User: The target is a tail assembly chaperone from an uncultured Caudovirales phage, possibly just one domain of it. What site does this 70-residue minibinder occupy?

Target: MATTVYDLLDIELSDGTTITLRPLPIKQLRRFMDVINDMQKTENESEDAAMEIFIKAAMICLQTLRPDLANDKDKFEEVVEIPTMMKILEVVGGLKLTDPNLLGAALVGTN

Starting binder: NLRRELRRLLLIRRAFYRLARRLGRQLERDPDDDAIISRYIQAVMEIAYTTLQIAAVERAIERARRRGDQ

The predicted pose of the binder on its target:
Amino acid sequence: MATTVYDLLDIELSDGTTITLRPLPIKQLRRFMDVINDMQKTENESEDAAMEIFIKAAMICLQTLRPDLANDKDKFEEVVEIPTMMKILEVVGGLKLTDPNLLGAALVGTN
Amino acid sequence: NLRRELRRLLLIRRAFYRLARRLGRQLERDPDDDAIISRYIQAVMEIAYTTLQIAAVERAIERARRRGDQ
């Protein structure tokens, strides 16, 4: 019998519950496009609009792990703190924010 | 220096806006390319993240200005 060896990341929420994070399947990335297209449509550069994008993206990341949080924004905001939200996006969504390679590509693209 | 940091963040966000625009045009030509989709999402999320950082620096600049009026 083979032993399953995973380094699973456990995150504790502010209500004392624990979520075991794992990467999303690639088909879930297309749901991110709906959130992203709404942002592009409004061209809103406000802090509130930016935070809304992060919240919606993190809720999508939790759809299979905690559907109760993914489907209740008020509850999500109550139990998921900002540092936890960023970790969810990194681990589950594969989003490496402030990525030096992506920043370099962005700077070269300004040519 | 807070003003220098603000200028850097504004330039970085503008660069990500330009990258996102370029990737969006590539997606119009090849809408099923998962690698381009992933980079596009990353670029837009970096715009949002930089916007949050800009707001925080702007608040810090305002706090420093109120103190420096003494």
């Amino acid at each position: 019998m083979a032993t399953t060896v995973y380094d699973l990341l456990d995150i504790e929420l502010s209500d004392g519950t624990t979520i075991t994070l794992r990467p999303l399947p690639i088909k879930q990335l297309r749901r991110f496009m709906d959130v992203i297209n709404d942002m592009q449509k409004t061209e809103n550069e406000s802090e509130d609009a930016a935070m809304e994008i992060f919240i919606k993206a993190a809720m999508i990341c939790l759809q299979t792990l905690r559907p109760d949080l993914a489907n209740d924004k008020d509850k999500f905001e109550e139990v998921v703190e900002i540092p936890t939200m960023m970790k969810i996006l990194e681990v589950v969504g594969g989003l490496k924010l402030t990525d030096p390679n992506l920043l370099g590509a962005a700077l070269v693209g300004t040519n | 220096n807070l003003r220098r940091e603000l200028r850097r963040l504004l330039l970085i966000r503008r660069a990500f806006y330009r990258l996102a625009r370029r990737l969006g045009r590539q997606l119009e030509r090849d809408p099923d390319d998962d690698a381009i989709i992933s980079r596009y999402i990353q670029a837009v999320m970096e715009i949002a993240y930089t916007t949050l950082q800009i707001a925080a620096v702007e608040r810090a600049i305002e706090r420093a200005r109120r103190r420096g009026d003494q």

Reply: The site is a largely hydrophobic surface that includes target Met33, Ile36, Phe54 and Leu102 on helices, and Leu95 and Leu97 in a loop. The binder's second helix makes most of the contacts, helped by its first. Nothing here is measured; all structures and outcomes are predictions.

User: Binder Ile41, in the second helix, sits against target Leu29, Phe32, Met33, Ile36 and Leu95. What would you expect from Ile41 to Lys?

Reply: Expect weaker binding. The mutant has no reliable modelled placement, probably because lysine brings a charge into a hydrophobic patch. The starting design remains the baseline.

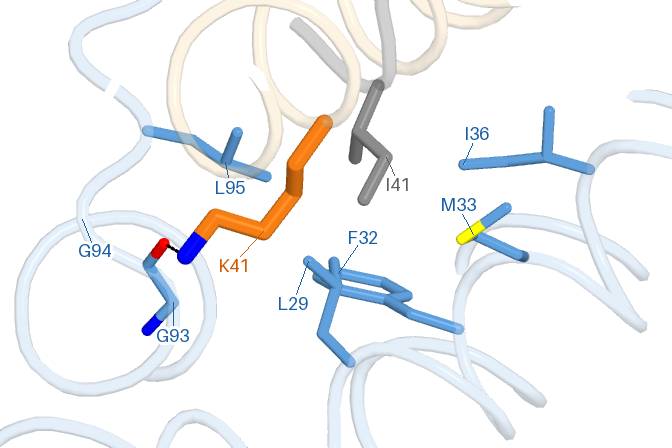
Ile41 to Lys near target Leu29, Phe32, Met33, Ile36 and Leu95, with the old side chain gray, the new orange and target residues blue. Each close-up shows one of several predicted models, with close polar atoms joined by dashes; only those that persist from model to model count as bonds in the text.

User: Binder Gln42 touches target Leu95 and hydrogen-bonds to the Lys96 backbone, while Val44 touches target Ile36. Gln42 to Asn with Val44 to Phe: keep or toss?

Reply: Keep; predicted binding improves, making this the baseline. Asn42 preserves glutamine's contacts, and Phe44 reaches target Gln40 as well as Ile36. The extra packing may help, though neither swap is tested alone.

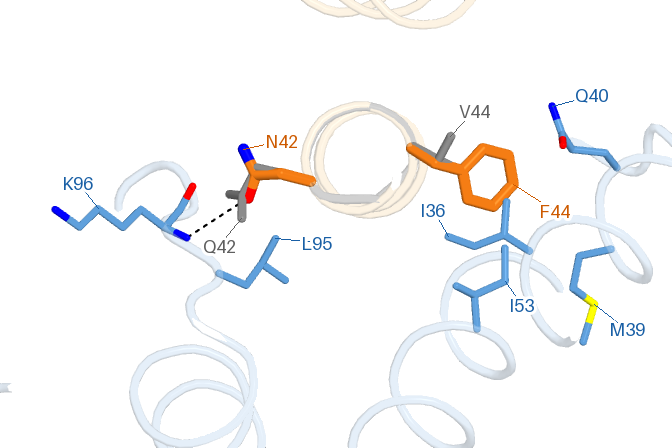
Gln42 to Asn and Val44 to Phe, with target Ile36, Gln40, Leu95 and Lys96.

User: Binder Tyr49 meets target Phe54, Met86, Leu97 and Thr98; Ala60, farther along the helix, has no regular partner. How would Tyr49 to Arg with Ala60 to Asp change engagement?

Reply: They weaken predicted engagement, so both are dropped. Arg49 retains only Phe54, and Asp60 stays out of contact. Losing an aromatic ring on this mostly nonpolar surface is a plausible cause.

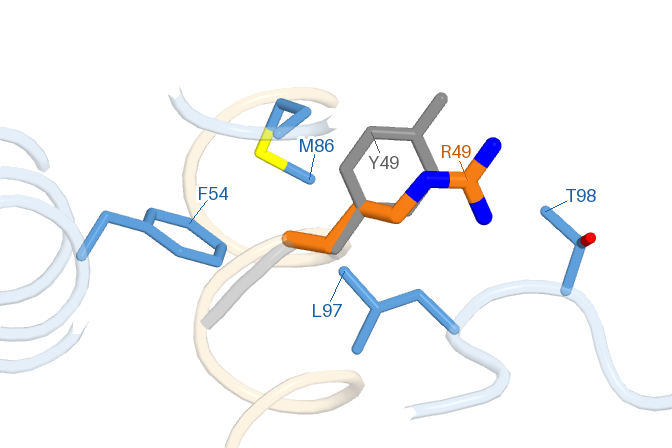
Tyr49 to Arg, with target Phe54, Met86, Leu97 and Thr98.

User: Binder Leu52 rests on target Glu47, Ala50, Met51 and Phe54; Glu5, in the first helix, makes no lasting contact. Would Glu5 to Ser with Leu52 to Phe be a step backward?

Reply: Yes, predicted binding worsens, and the baseline stands. No dependable complex emerges. The ring may be too bulky for leucine's place, although Ser5 could contribute.

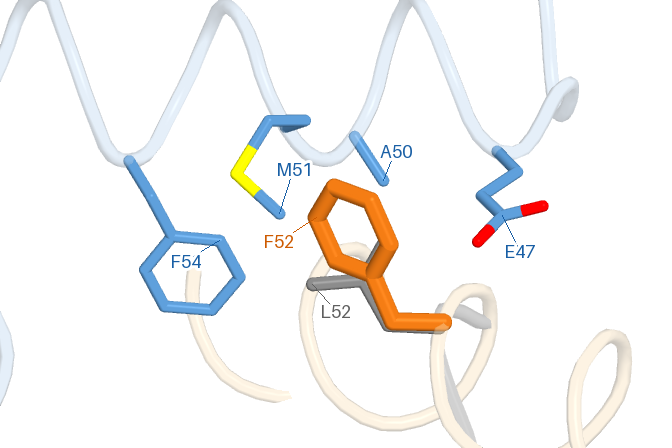
Leu52 to Phe, with target Glu47, Ala50, Met51 and Phe54.

User: Binder Ala48 nestles against target Ala50, Ile53 and Phe54, while Ala60 is free. Would Ala48 to Val with Ala60 to Val compromise the hold?

Reply: Yes, the predicted hold suffers badly, so neither stays. The binder's position becomes uncertain. Valine branches right beside the backbone and may fit poorly at 48, but the two swaps cannot be separated.

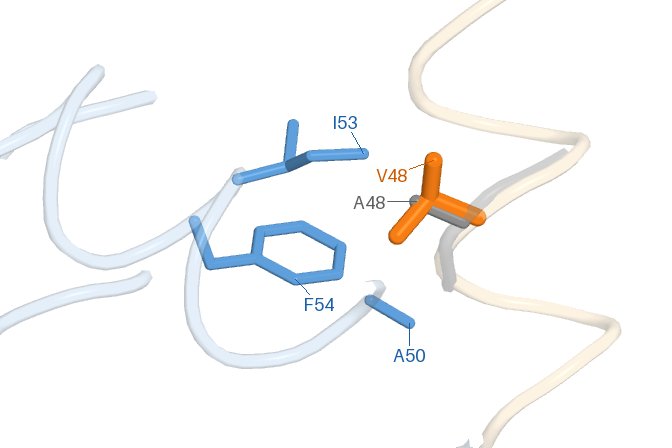
Ala48 to Val, with target Ala50, Ile53 and Phe54.

User: Binder Glu46 lies against Leu97 in the target's loop. What would you expect from Glu46 to Arg?

Reply: Expect roughly unchanged binding, so Glu46 stays. Arginine touches target Leu97 and Thr98 and hydrogen-bonds to the Leu97 backbone. A long polar side chain of either charge seems acceptable.

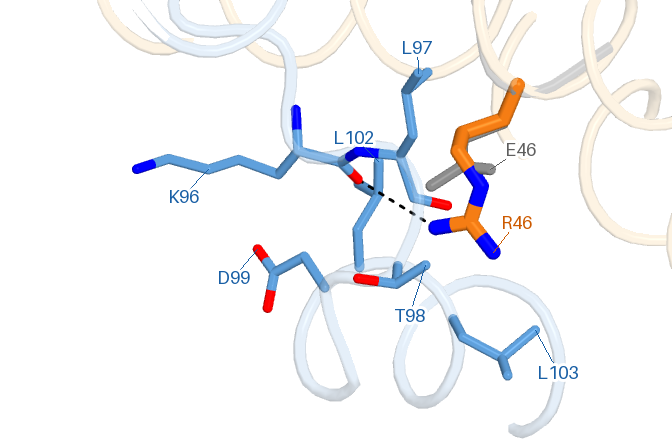
Glu46 to Arg, with target Lys96, Leu97, Thr98 and Asp99.

User: Pro31, in the binder's loop, grazes target Arg30; Arg67, near the binder's end, has no stable contact. Pro31 to Ala with Arg67 to His: keep or toss?

Reply: Either; predicted binding is about the same, and the baseline is retained. Binder Asn42 loses its packing with target Leu95, but both new residues remain peripheral, which may explain the indifference.

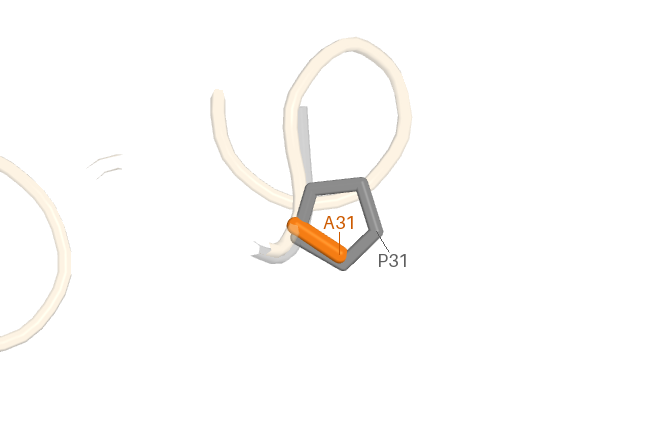
Pro31 to Ala, with no target residue near enough to draw.

User: In the baseline, first-helix Phe16 has no consistent partner, and Phe44 touches target Ile36 and Gln40. How would Phe16 to Tyr with Phe44 to Leu change engagement?

Reply: They strengthen predicted engagement, and both join the baseline. Tyr16 lies against target Leu102, Leu103 and Ala106. Leu44 keeps the earlier partners, adds target Asn37 and makes a backbone hydrogen bond with Gln40. Both helices may sit better, though the credit cannot be divided.

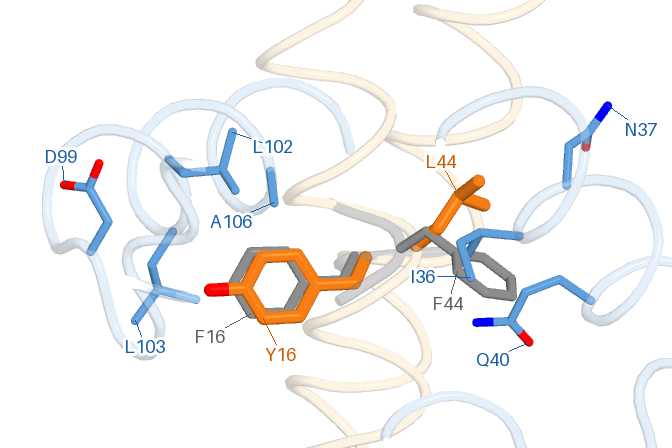
Phe16 to Tyr and Phe44 to Leu, with target Ile36, Asn37, Gln40, Leu102, Leu103 and Ala106.

User: Binder Ala43 only brushes target Leu102. Would Ala43 to Thr be a step backward?

Reply: No, the prediction is more like standing still, and Ala43 stays. Threonine also just skims Leu102, suggesting that this position contributes little.

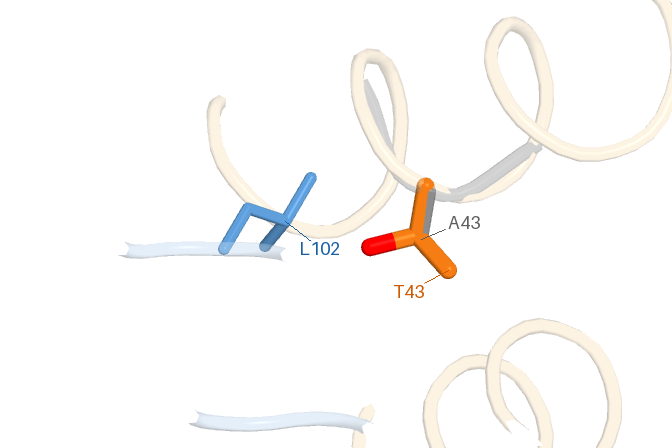
Ala43 to Thr, with target Leu102.

User: Binder Leu44 contacts target Ile36, Asn37 and Gln40, and Arg59 forms a salt bridge with target Glu47. Would Leu44 to Ile with Arg59 to His compromise the hold?

Reply: Yes, the modelled hold is far weaker, so both are discarded. Ile44 loses Asn37 and the backbone hydrogen bond with Gln40, while His59 loses the salt bridge. Isoleucine's different branching, histidine's shorter and mostly neutral side chain, or both could be responsible.

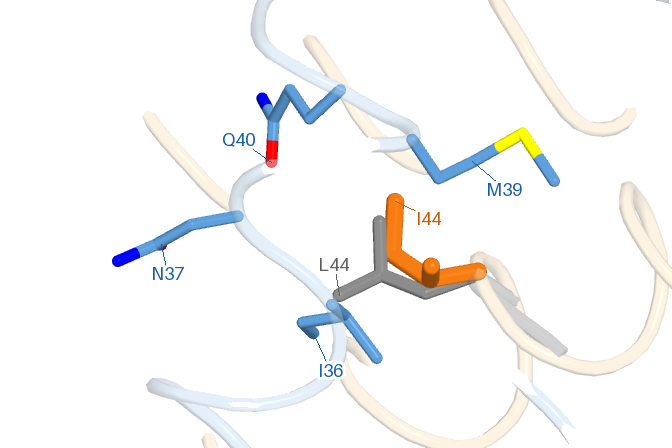
Leu44 to Ile, with target Ile36, Asn37, Met39 and Gln40.

User: Binder Glu46 touches target Leu97 and hydrogen-bonds to the Thr98 backbone; Ala55 touches target Glu47. What would you expect from Glu46 to Asp with Ala55 to Leu?

Reply: Expect much weaker binding, leaving the baseline as it is. The mutant finds no convincing bound arrangement. Aspartate may be too short to reach the loop, or leucine may crowd Glu47.

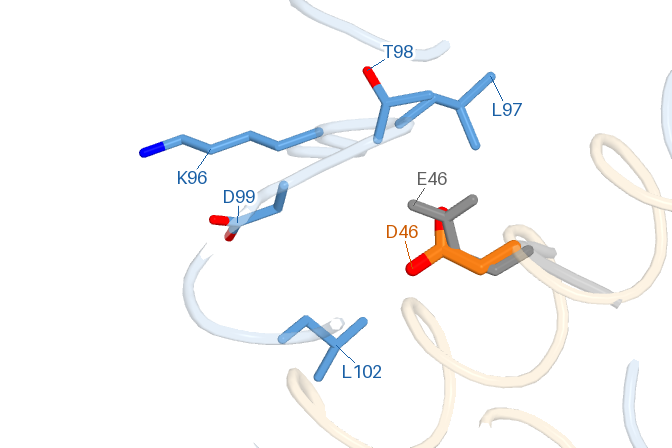
Glu46 to Asp, with target Lys96, Leu97, Thr98 and Asp99.

User: Binder Ile12, in the first helix, meets target Leu103, while Asn42 engages target Leu95 and the Lys96 backbone. Ile12 to Gln with Asn42 to Tyr: keep or toss?

Reply: Toss; predicted binding worsens sharply. With no trustworthy placement, the cause is uncertain. Glutamine may give up hydrophobic packing, and tyrosine may be too large to reproduce asparagine's hydrogen bond.

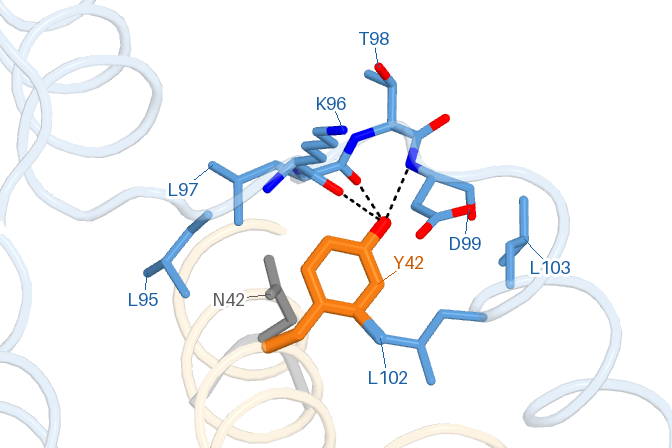
Asn42 to Tyr, with target Leu95, Lys96, Leu97 and Leu102.

User: Binder Ile37, early in the second helix, contacts target Leu29 and Met33; Ala43 grazes target Leu102. How would Ile37 to Met with Ala43 to Thr change engagement?

Reply: They weaken computed engagement and are not kept. Met37 trades Leu29 for target Arg30, and binder Tyr17 and Arg22 lose hydrogen bonds to the target. Since Thr43 alone is neutral, methionine is the likely cause, perhaps by shifting how the binder sits.

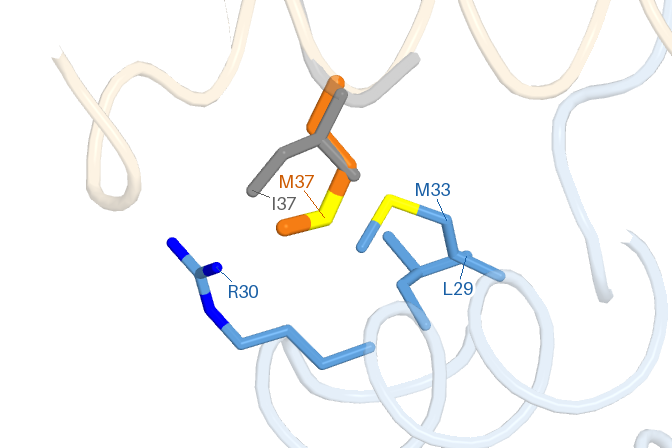
Ile37 to Met, with target Leu29, Arg30 and Met33.

User: Would Ala48 to Asp, where the binder meets target Ala50, Ile53 and Phe54, be a step backward?

Reply: Yes, predicted binding worsens greatly, and the swap is rejected. No well-defined complex appears, probably because burying a carboxylate against nonpolar side chains is costly.

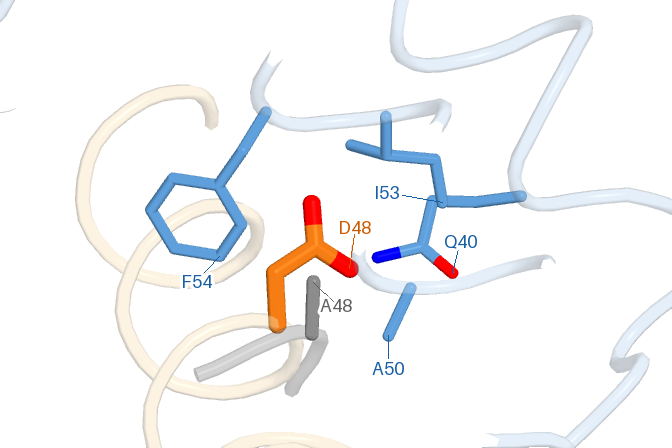
Ala48 to Asp, with target Gln40, Ala50, Ile53 and Phe54.

User: Would Ala43 to Val, at the binder's glancing contact with target Leu102, compromise the hold?

Reply: Unlikely; the predicted hold stays about the same, and so the baseline keeps alanine. Valine does pack against Leu102, but that contact apparently adds little.

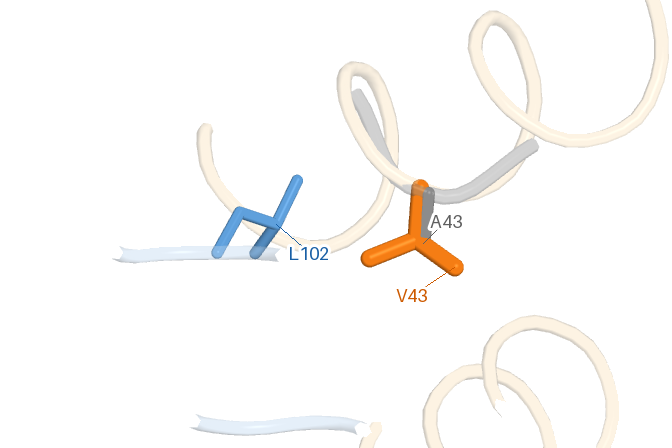
Ala43 to Val, with target Leu102.

User: What would you expect from Ala48 to Pro, at the binder position facing target Ala50, Ile53 and Phe54?

Reply: Expect stronger binding; this mutant becomes the baseline. Proline touches the same residues, so the contacts do not explain the gain. It usually disrupts helices, but here its compact ring or a slight bend might improve the fit.

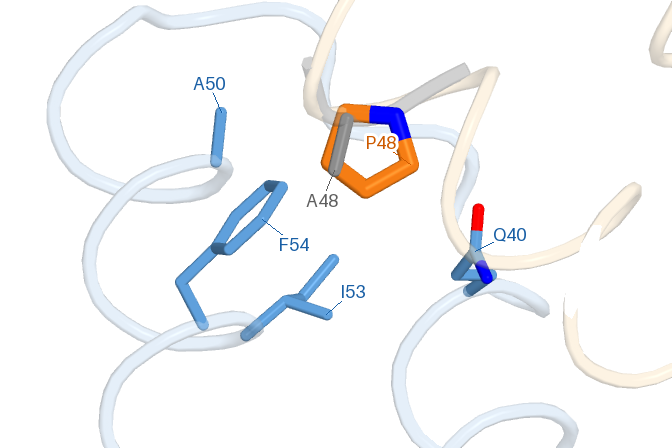
Ala48 to Pro, with target Gln40, Ala50, Ile53 and Phe54.

User: Binder Asn42 still touches target Leu95 and hydrogen-bonds to the Lys96 backbone. Asn42 to Ile: keep or toss?

Reply: Toss; predicted binding worsens. Isoleucine loses both contacts and meets target Leu102 instead. Its side chain cannot hydrogen-bond, which probably loosens the link to the loop.

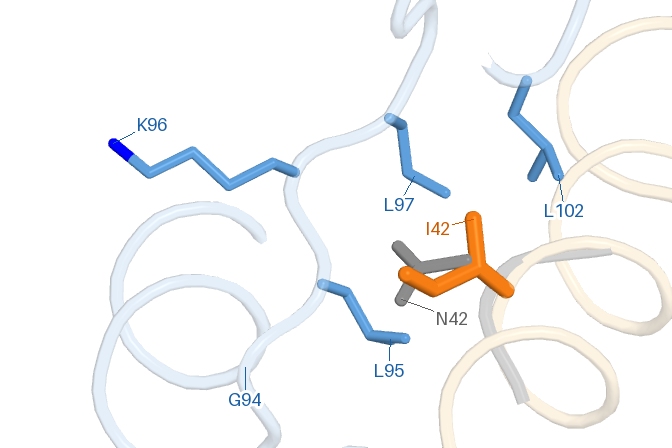
Asn42 to Ile, with target Leu95, Lys96 and Leu102.

User: Binder Asp34 touches target Ile26, and Leu52 covers target Ala50, Met51 and Phe54. How would Asp34 to Glu with Leu52 to Ser change engagement?

Reply: They greatly weaken predicted engagement, so neither is adopted. Glu34 keeps Ile26, whereas Ser52 scarcely reaches target Glu47 and Ala50. Lost hydrophobic packing at 52 is the likelier explanation, though that swap is not isolated.

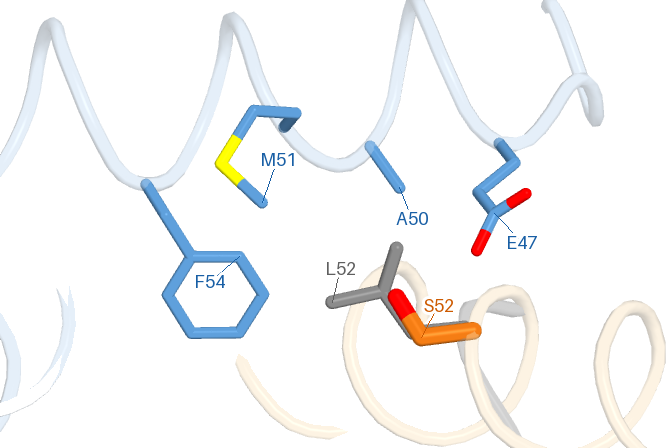
Leu52 to Ser, with target Glu47, Ala50, Met51 and Phe54.

User: Which design comes out best overall?

Reply: The one carrying Phe16 to Tyr, Gln42 to Asn, Val44 to Leu (by way of Phe) and Ala48 to Pro. It is predicted to bind far better than the start, with a confidently modelled interface.

Final binder: NLRRELRRLLLIRRAYYRLARRLGRQLERDPDDDAIISRYINALMEIPYTTLQIAAVERAIERARRRGDQ

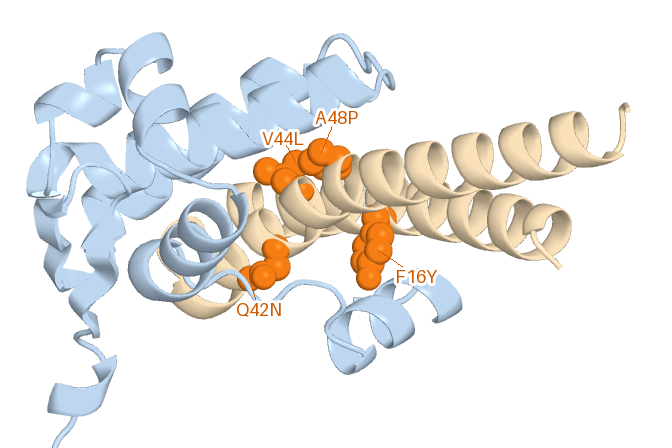
The final complex, with the target pale blue, the binder pale orange and side chains that differ from the start as orange spheres.

User: What does this target want from a binder?

Reply: The predictions favor a hydrophobic face along the binder's second helix. Ile37, Ile41 and Leu44 meet the target helix bearing Met33 and Ile36, while Met45, Pro48, Tyr49 and Leu52 gather around target Phe54. Position 48 does best with a compact nonpolar residue, proline ahead of alanine. On the first helix, aromatic Tyr16 covers target Leu102, Leu103 and Ala106.

Around that core, they favor polar links: binder Asn42 and a long polar side chain at 46 bonding to the target loop's backbone, and probably Arg59 pairing with target Glu47. Binder positions 31, 43 and 67 tolerate the swaps tried.

They disfavor lysine at 41, aspartate at 48, isoleucine at 42 and probably methionine at 37. With less certainty, because the swaps come in pairs, they also argue against isoleucine at 44, valine at 48, tyrosine at 42, shortening 46, losing the ring at 49, or replacing Leu52 with something bulkier or small and polar.